# Editing a nanobody against a ribbon-helix-helix protein

The nanobody covers a mostly helical surface of its target, a ribbon-helix-helix domain-containing protein from Kiloniella laminariae. Leucines, an isoleucine and a phenylalanine form a hydrophobic patch there, bordered by polar and charged residues.

Target sequence: MPDTEVRKRSITIAGHRTSFTLEEAFWQQLRLVAQAEEISINRLVEKIDKTREGNLSSALRIFVLNRLLEQQEKQDSHV

Starting nanobody: QVQLQESGGGLVQAGGSLRLSCAASGNNFSERIMGWYRQAPGKEREFVAAILPNGLTVYADSVKGRFTISRDNAKNTVYLQMNSLKPEDTAVYYCASSGTHYWGQGTQVTVSS

Folding the sequences together gives this model.
């Protein structure tokens, strides 16, 4: 399946079932972040949901964007 | 060194459209995350839109459905199509590239009511 395909996702946040849409490429980046932070994907999404200022899908995309920007800064600027 | 040059700003009536362009110098354009930010007088710079190397896009909620970011890797250029413009969109718009701290010089967009 193309990584850019939007898919519906469901997780439980603070005892409530939450649904959102997210492209597979963004979802995979969230999974990598959760793995690196040694937390579940559910916990990561919960943390983002608690601090979001927009809808959850937009907040997740912006979170991933910021992480990718940080990664490219480390690769390009250090040395 | 990356240089960024924005163009396409101007004065437009509410409900109108503008297309901004940003020409980028340097290698690796196709590998960069490109984005647009804006700053209105007396306000902090805010995120508008970004486009990833794989073509995925991210938008601020305030512009989603009205603005479209796109890129042309053959021309090292990123675009921002702005439709249904509102007075709240009035700002200096800046192009940004991943891997550098440089912004372009900015292009003024003024939306009159």
């Amino acid at each position: 399946m193309p990584d850019t395909e939007v898919r519906k996702r469901s997780i439980t946040i603070a005892g409530h079932r939450t649904s959102f849409t997210l492209e597979e490429a963004f979802w995979q980046q969230l999974r990598l972040v959760a793995q690196a932070e040694e937390i579940s994907i559910n916990r990561l999404v919960e943390k983002i949901d608690k601090t979001r200022e927009g809808n959850l899908s937009s907040a997740l995309r912006i979170f991933v964007l910021n992480r990718l920007l940080e990664q490219q800064e480390k690769q390009d600027s250090h040395v | 060194q990356v240089q960024l040059q924005e163009s396409g700003g101007g004065l437009v009536q509410a409900g109108g459209s503008l297309r901004l362009s940003c020409a980028a110098s340097g290698n690796n354009f196709s590998e960069r995350i490109m984005g647009w930010y804006r700053q209105a007088p007396g306000k902090e710079r805010e995120f508008v839109a970004a486009i990833l190397p794989n073509g995925l896009t991210v938008y601020a909620d305030s512009v989603k459905g009205r603005f479209t970011i796109s890129r042309d890797n053959a021309k090292n250029t990123v675009y921002l199509q702005m439709n249904s413009l509102k007075p709240e969109d009035t700002a200096v718009y800046y192009c940004a590239s991943s891997g550098t701290h440089y912004w372009g010089q900015g292009t003024q967009v003024t939306v009159s009511s």

Numbering is sequential along each chain and follows no antibody scheme. The binder's Ile33 in CDR1, Phe47 in the framework, and Ala50, Leu52, Leu56 and Val58 in CDR2 lie over the patch, while CDR3 reaches the target's Gln72 and Glu73.

Structures and outcomes alike are computed rather than measured, with each outcome reflecting how a structure prediction model scores the interface. Every variant is made from, and compared with, the template, meaning the best design so far.

## 1. I33L/V58L

What happens when leucine replaces two beta-branched residues, one in CDR1 and one in CDR2?

I33L/V58L is expected to be a far weaker binder and is dropped. In the template, binder Ile33 rests against the target's Leu65, Leu68, Leu69 and Gln72, and binder Val58 against the target's Phe26, Arg61, Ile62 and Leu65. The variant cannot be placed reliably. Both positions stay hydrophobic, which suggests that shape matters at one or both.

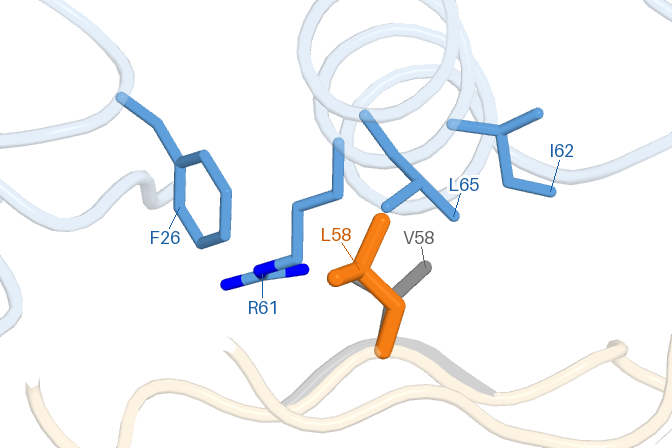
V58L is shown with the variant laid onto the template's pose, the old side chain gray, the new one orange and target Phe26, Arg61, Ile62 and Leu65 blue. Only one of the repeated predictions is pictured each time, with dashes for its possible hydrogen bonds; the text goes by what most predictions agree on, which may be fewer bonds.

## 2. I33F/L52T

How does an aromatic ring in CDR1 fare alongside a threonine in CDR2?

I33F/L52T is predicted to destabilize the complex severely. No dependable binding pose emerges, so the new contacts are unknown. Phenylalanine may fit the target's leucines less well than isoleucine, and threonine offers less nonpolar surface where binder Leu52 meets target Phe26. Either edit could be responsible.

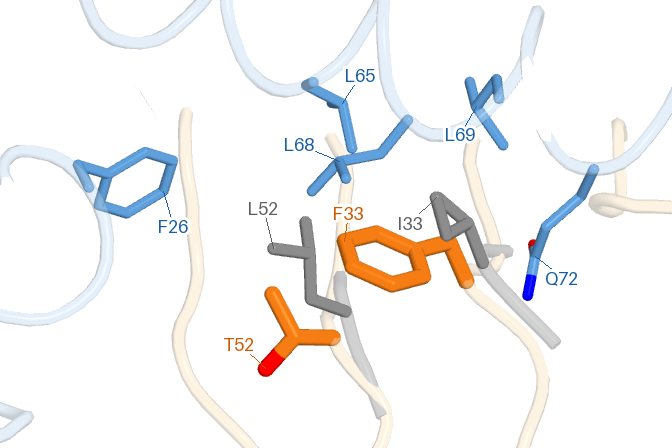
I33F/L52T is shown with target Phe26, Leu65, Leu68, Leu69 and Gln72.

## 3. H101R

What follows from changing the CDR3 histidine to arginine?

H101R leaves predicted binding about the same, so the template stays. A hydrogen bond from binder His101 to target Glu73 becomes a salt bridge. The charges are complementary, but the cost of ordering a flexible side chain and stripping its water may cancel the gain.

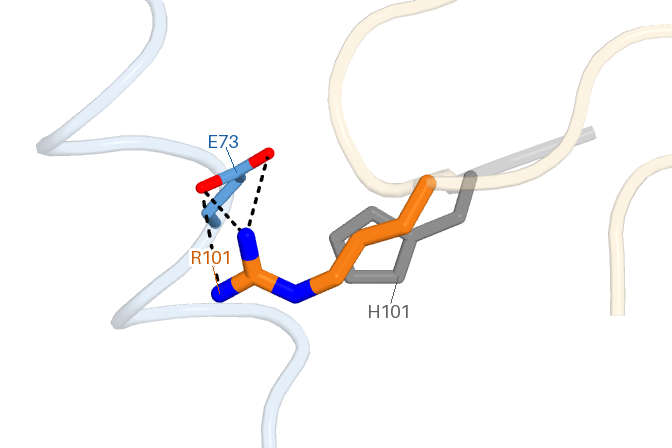
H101R is shown beside target Glu73.

## 4. I33L/Y59N

What if leucine at binder position 33 is paired with asparagine in place of the CDR2 tyrosine?

I33L/Y59N is a much poorer predicted binder. In the template, binder Ile33 lies against the target's leucines, whereas binder Tyr59 only grazes target Ile62. The variant's placement is too uncertain to describe. Tyrosine could be supporting the nanobody's own structure, but the two edits cannot be separated here.

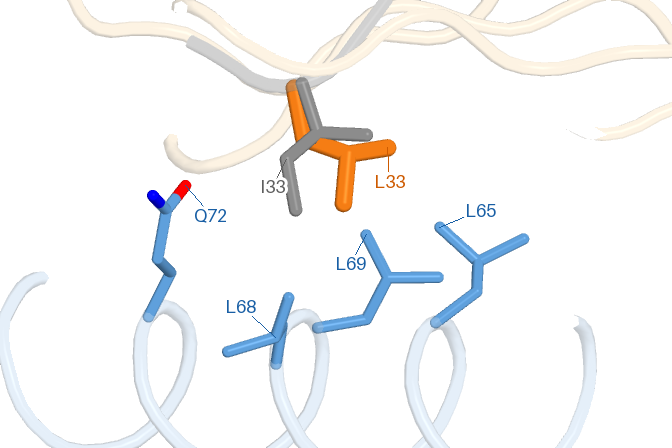
I33L is shown with the variant laid onto the template's pose, near target Leu65, Leu68, Leu69 and Gln72.

## 5. L56I/T100N

How does the interface respond to isoleucine in CDR2 and asparagine in CDR3?

L56I/T100N is about level with the template by the score and is not kept. Binder Ile56 meets the target's Thr4, Glu23 and Phe26, as leucine does. Binder position 100 goes from a marginal contact with target Glu73 to a backbone hydrogen bond.

Elsewhere, binder Arg32 gains a salt bridge to target Asp76. Binder Ile33 leaves target Leu65 and gains a backbone hydrogen bond to target Gln72, which loses its bond to binder Ser98. These exchanges appear to balance.

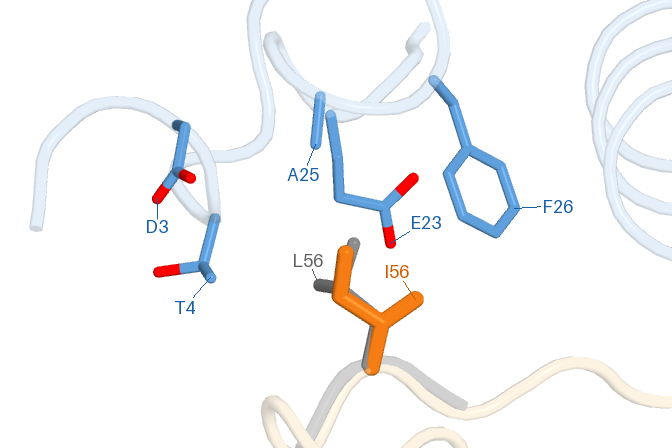
L56I is shown with target Asp3, Thr4, Glu23, Ala25 and Phe26.

## 6. L52F/G99D

What comes of putting phenylalanine in CDR2 and aspartate in CDR3?

L52F/G99D is expected to be a weaker binder. Binder Phe52 reaches target Leu65 as well as Phe26, while binder Asp99 loses glycine's faint contacts with target Glu73 and Asp76.

The pose shifts, bringing the binder's framework Tyr37 to target Asn66 and Leu69, and its Arg45 to target Glu73. Meanwhile binder Ile33 loses target Leu65 and Gln72, and binder Leu56 loses target Thr4. The ring's bulk, repulsion between acids, or both could drive the shift.

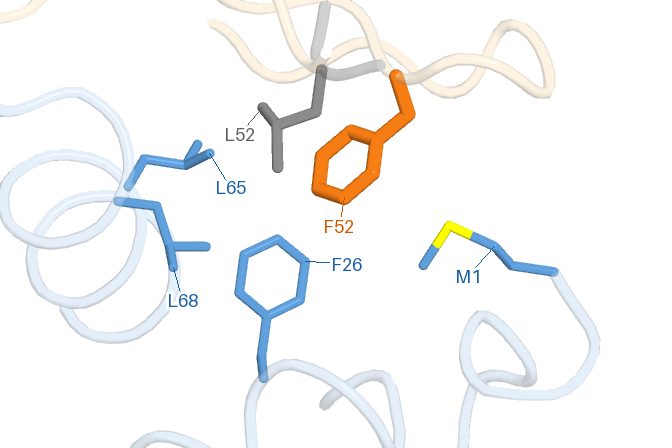
L52F is shown with target Met1, Phe26, Leu65 and Leu68.

## 7. T100R

What does arginine do in place of the CDR3 threonine?

T100R is predicted to stabilize the complex, and this variant becomes the template. Threonine hardly reaches target Glu73, whereas the longer, positive arginine forms a salt bridge with it. Binder His101 now lies against target Asp76, and binder Ile33 gains a backbone hydrogen bond to target Gln72 while leaving target Leu65. Binder Ser98 loses its bond to that glutamine.

Since a bridge to the same glutamate makes little difference in variant 3, the benefit probably depends on where the charge sits and how the loop settles.

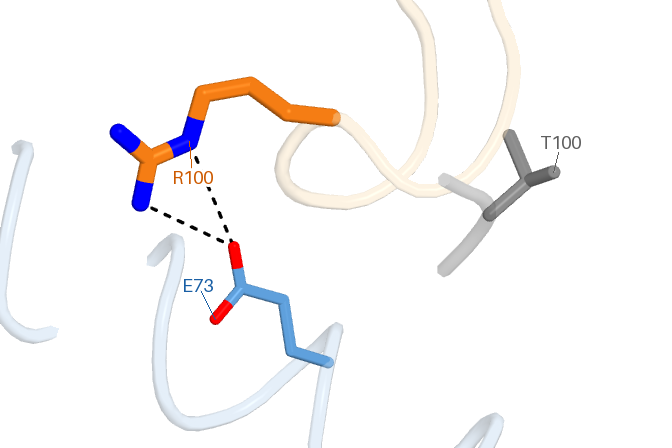
T100R is shown beside target Glu73, with the old binder laid onto the new pose.

## 8. L56F/V58A

What happens when one CDR2 side chain grows and another shrinks?

L56F/V58A is far inferior by the score. Binder Phe56 keeps the target's Thr4 and Phe26 and trades its Glu23 for Asp3 and Ala25. Binder Ala58 only brushes target Phe26 and Leu65 and no longer reaches Arg61 or Ile62. Binder Phe47 picks up target Ile62, but binder Leu52 loses target Phe26. The space vacated by valine is a plausible cause, though the new ring may contribute.

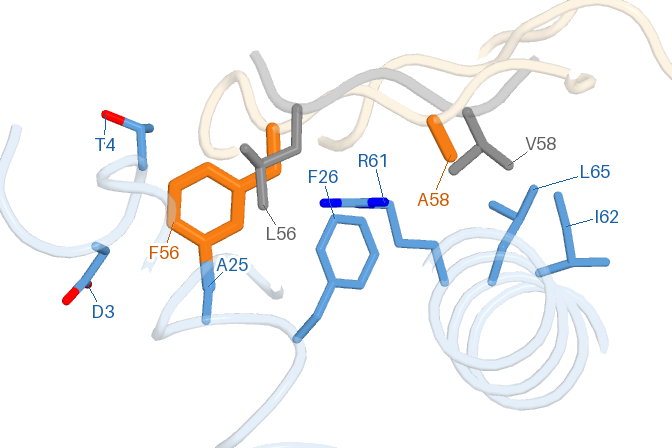
L56F/V58A is shown with target Asp3, Thr4, Ala25, Phe26, Arg61, Ile62 and Leu65.

## 9. S98D

How does a negative charge at CDR3 position 98 affect the design?

With S98D, predicted binding is essentially unchanged, and the template stays. Binder Ser98 has only slight contact with target Gln72, Glu73 and Asp76. The new aspartate sits against target Asp76, bringing like charges together, while binder Gly99 gains a backbone hydrogen bond to target Gln72. That bond may offset the repulsion.

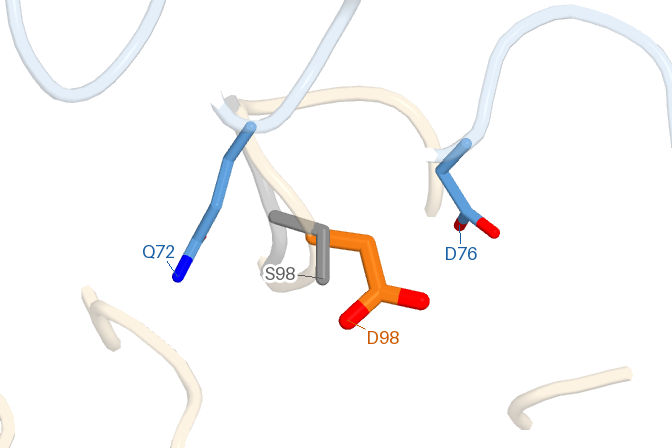
S98D is shown with target Gln72 and Asp76.

## 10. L52F/L56K

What if the two CDR2 leucines become phenylalanine and lysine?

A much weaker binder is expected from L52F/L56K. In the template, both binder leucines touch target Phe26, with the first also reaching target Leu68 and the second target Thr4 and Glu23. The variant has no trustworthy pose. Lysine could in principle pair with the glutamate, but added charge and bulk may disturb the hydrophobic cluster around the target's ring.

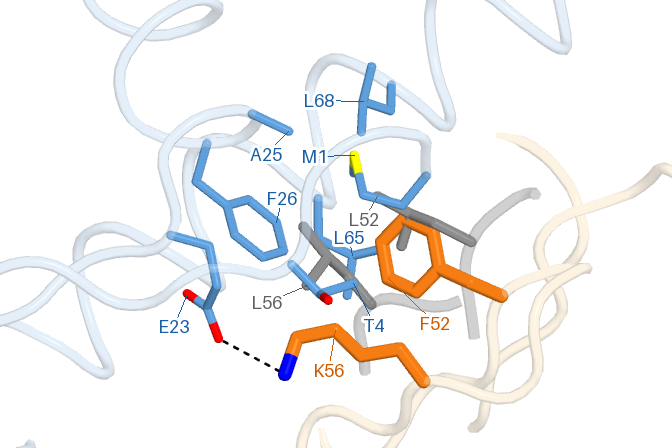
L52F/L56K is shown with target residues including Thr4, Glu23, Phe26, Leu65 and Leu68.

## 11. S98H

What difference does histidine make at CDR3 position 98?

S98H is neither a better nor a poorer predicted binder, so serine stays. Histidine rests against target Asp76, replacing serine's glancing contacts without adding a hydrogen bond or salt bridge. Serine, aspartate and histidine all fare alike, suggesting that this side chain contributes little.

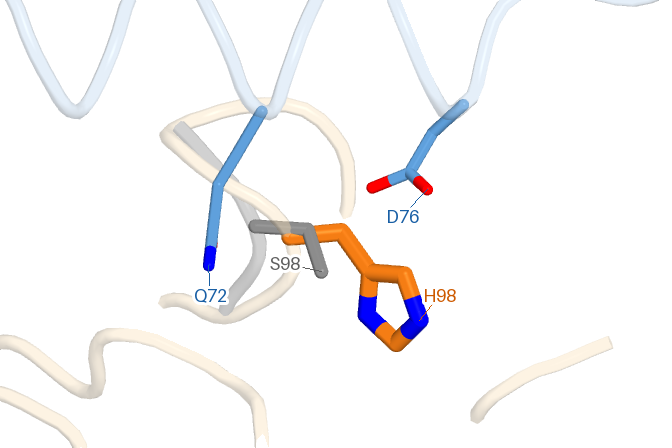
S98H is shown with target Gln72 and Asp76.

## 12. L52S/Y59E

How does CDR2 fare with serine and glutamate in place of a leucine and a tyrosine?

L52S/Y59E is predicted to destabilize the complex greatly. Binder position 52 loses target Phe26 and Leu68, and binder position 59 loses its light touch on target Ile62. Neither new residue finds a lasting partner. Losing the leucine's hydrophobic contacts is the more visible explanation, but the tyrosine edit may also matter.

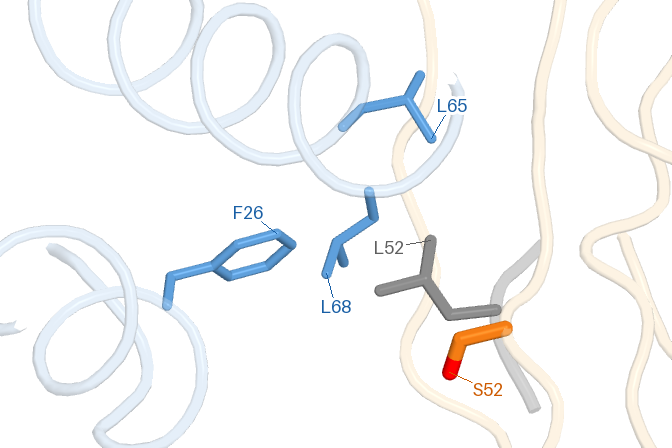
L52S is shown with target Phe26, Leu65 and Leu68.

## 13. V58I/Y59F

What results from adding a carbon at binder position 58 and removing the hydroxyl at 59?

V58I/Y59F roughly ties with the template by the score and is not carried forward. Binder Ile58 keeps valine's contacts with target Phe26, Arg61, Ile62 and Leu65, and binder Phe59 still skims target Ile62. The site seems to accept a slightly larger beta-branched residue, and the hydroxyl appears dispensable.

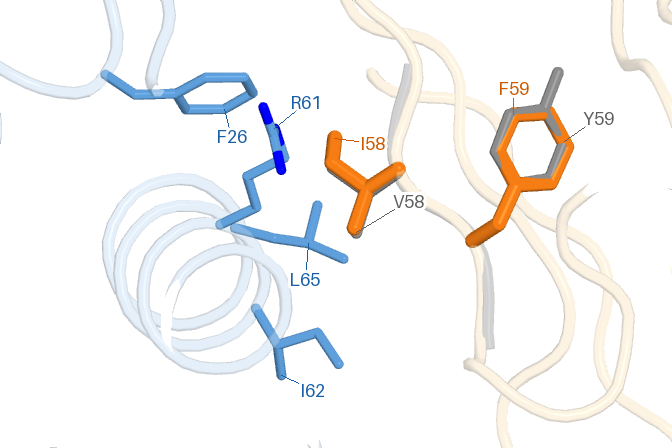
V58I/Y59F is shown with target Phe26, Arg61, Ile62 and Leu65.

## 14. L56N

What happens when Leu56 in CDR2 gives way to a polar residue of similar size?

L56N is a poorer predicted binder. Asparagine still meets target Thr4 and Phe26 but loses target Glu23. An amide is costlier to remove from water and probably suits the target's aromatic ring less well. This fits the tolerance of isoleucine in variant 5.

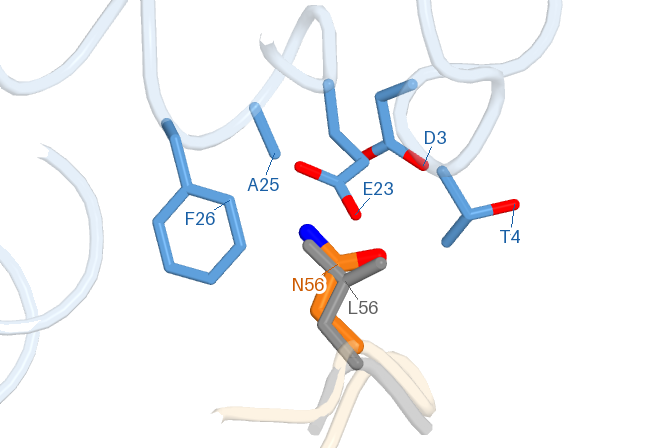
L56N is shown with target Asp3, Thr4, Glu23, Ala25 and Phe26.

## 15. I33L

What does leucine at CDR1 position 33 do on its own?

I33L is expected to be a weaker binder. The template's isoleucine contacts target Leu68, Leu69 and Gln72 and makes a backbone hydrogen bond to that glutamine. Leucine touches only target Leu65 and Leu69, and the bond is gone, so moving the branch seems to change how the loop sits. The larger losses in variants 1 and 4 hint that their second edits also cost something, although the template differs.

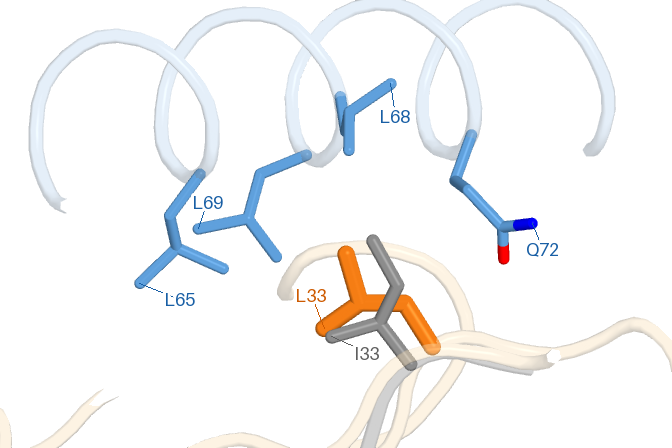
I33L is shown with target Leu65, Leu68, Leu69 and Gln72.

## 16. I33Y

How does tyrosine fare at the same position?

By the score, I33Y is inferior to the template. Tyrosine keeps the contacts with target Leu68, Leu69 and Gln72, including the backbone hydrogen bond, so the contacts do not explain the loss. A preference for isoleucine's compact, beta-branched shape would fit all the replacements tried here.

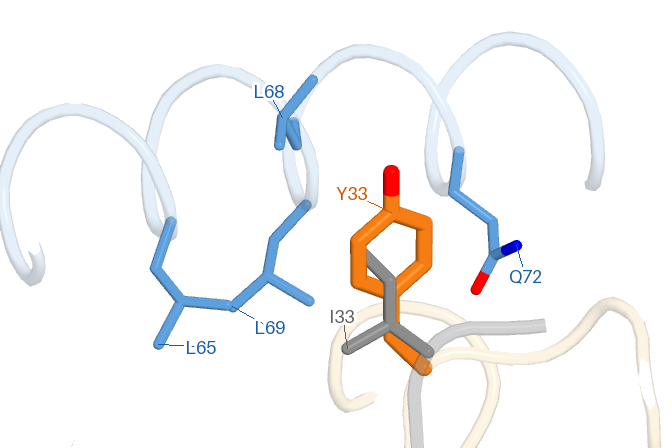
I33Y is shown with target Leu65, Leu68, Leu69 and Gln72.

## 17. V58G

What is the effect of glycine at CDR2 position 58?

V58G is predicted to destabilize the complex sharply. Valine's contacts with target Phe26, Arg61, Ile62 and Leu65 vanish, and binder Leu52 loses target Phe26, as it does in variant 8. This single edit isolates the position's importance. Valine probably fills space against the target and steadies its own loop, which glycine would leave more flexible.

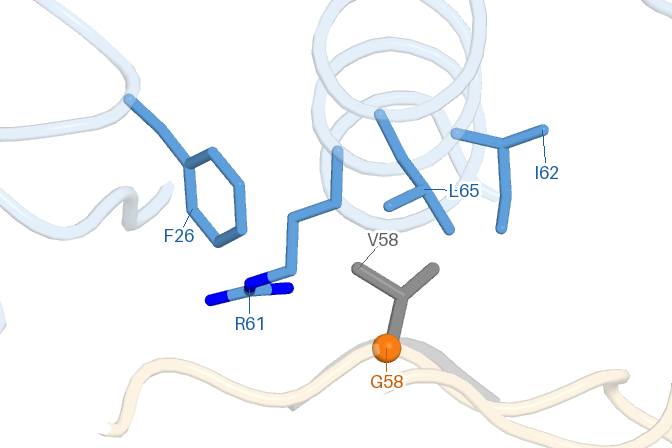
V58G is shown with target Phe26, Arg61, Ile62 and Leu65.

## 18. G99R/H101R

What happens when arginines flank Arg100 in CDR3?

G99R/H101R is a better predicted binder and becomes the template. Where glycine makes only faint contacts, binder Arg99 lies along target Leu69 and Glu73, forming both a backbone hydrogen bond and a salt bridge with the glutamate. Binder Arg100 gives up its own bridge, and binder Arg101 loses histidine's contact with target Asp76 without finding another.

Around target Gln72, the binder gains a contact from Arg32 and a backbone hydrogen bond from Ser97, while losing Glu31's backbone bond and Ile33's packing. Binder Arg99 looks like the main contributor, with a nonpolar stem suited to leucine and a charged tip suited to glutamate, but it is never tested alone.

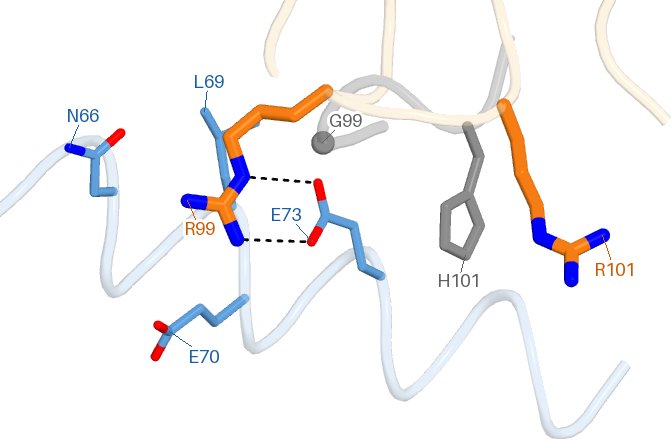
G99R/H101R is shown with target Asn66, Leu69, Glu70 and Glu73, with the old binder laid onto the new pose.

## 19. R32S

What follows from exchanging the CDR1 arginine for serine?

R32S is expected to be a weaker binder and is not kept. Binder Arg32 leans on target Gln72 and forms a salt bridge with target Asp76, whereas serine scarcely reaches the glutamine. Hydrogen bonds to target Gln72 pass from binder Ile33 and Ser97 to binder Glu31 and Ser98. Binder Ile33 regains target Leu65, but binder Arg99 loses target Leu69. Arginine at position 32 thus appears both to pair charges and to help position CDR1 and CDR3.

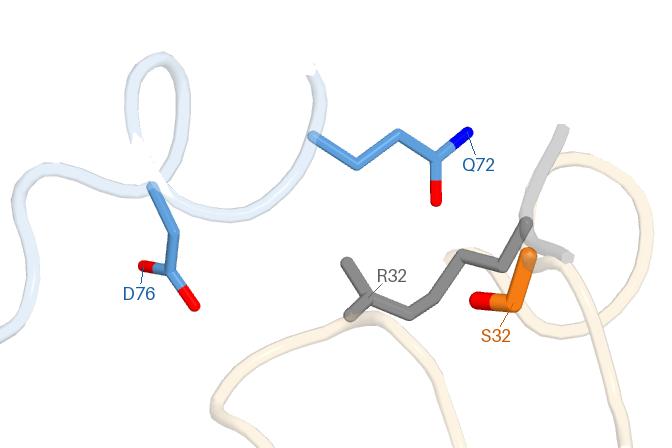
R32S is shown with target Gln72 and Asp76.

## What this target wants from a binder

The best design is variant 18, which carries G99R/T100R/H101R. It is a far better predicted binder than the starting nanobody, and its interface is modelled with moderate confidence.

Final sequence: QVQLQESGGGLVQAGGSLRLSCAASGNNFSERIMGWYRQAPGKEREFVAAILPNGLTVYADSVKGRFTISRDNAKNTVYLQMNSLKPEDTAVYYCASSRRRYWGQGTQVTVSS

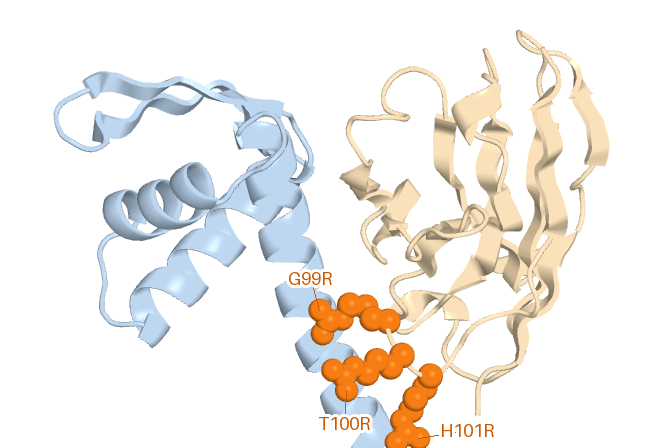
The whole final complex is shown with the target pale blue, the binder pale orange and the side chains of G99R/T100R/H101R as orange spheres.

The predictions favor medium-sized aliphatic side chains over the target's Phe26, Ile62, Leu65, Leu68 and Leu69. On the binder, that means isoleucine at 33, leucine at 52, leucine or isoleucine at 56, and valine or isoleucine at 58. The evidence for position 52 comes only from paired edits, as does that for keeping an aromatic ring at 59. Binder Phe47 and Ala50 also meet target Leu65, and binder Asp61 hydrogen-bonds to target Asn55 and Ser58, though no variant tests them.

At the target's acidic edge, the predictions favor well-placed arginines: one at binder position 32 for target Asp76, and one at 99 or 100 for target Glu73. Backbone hydrogen bonds to target Gln72 accompany them, and binder position 98 tolerates both replacements tried.

The changes to avoid on the binder are shrinking position 58, making 52 or 56 polar, and replacing Ile33, even with leucine. Every variant with an aromatic ring at 33, 52 or 56 is also a poorer predicted binder, which suggests that this patch needs a matching shape as well as hydrophobicity.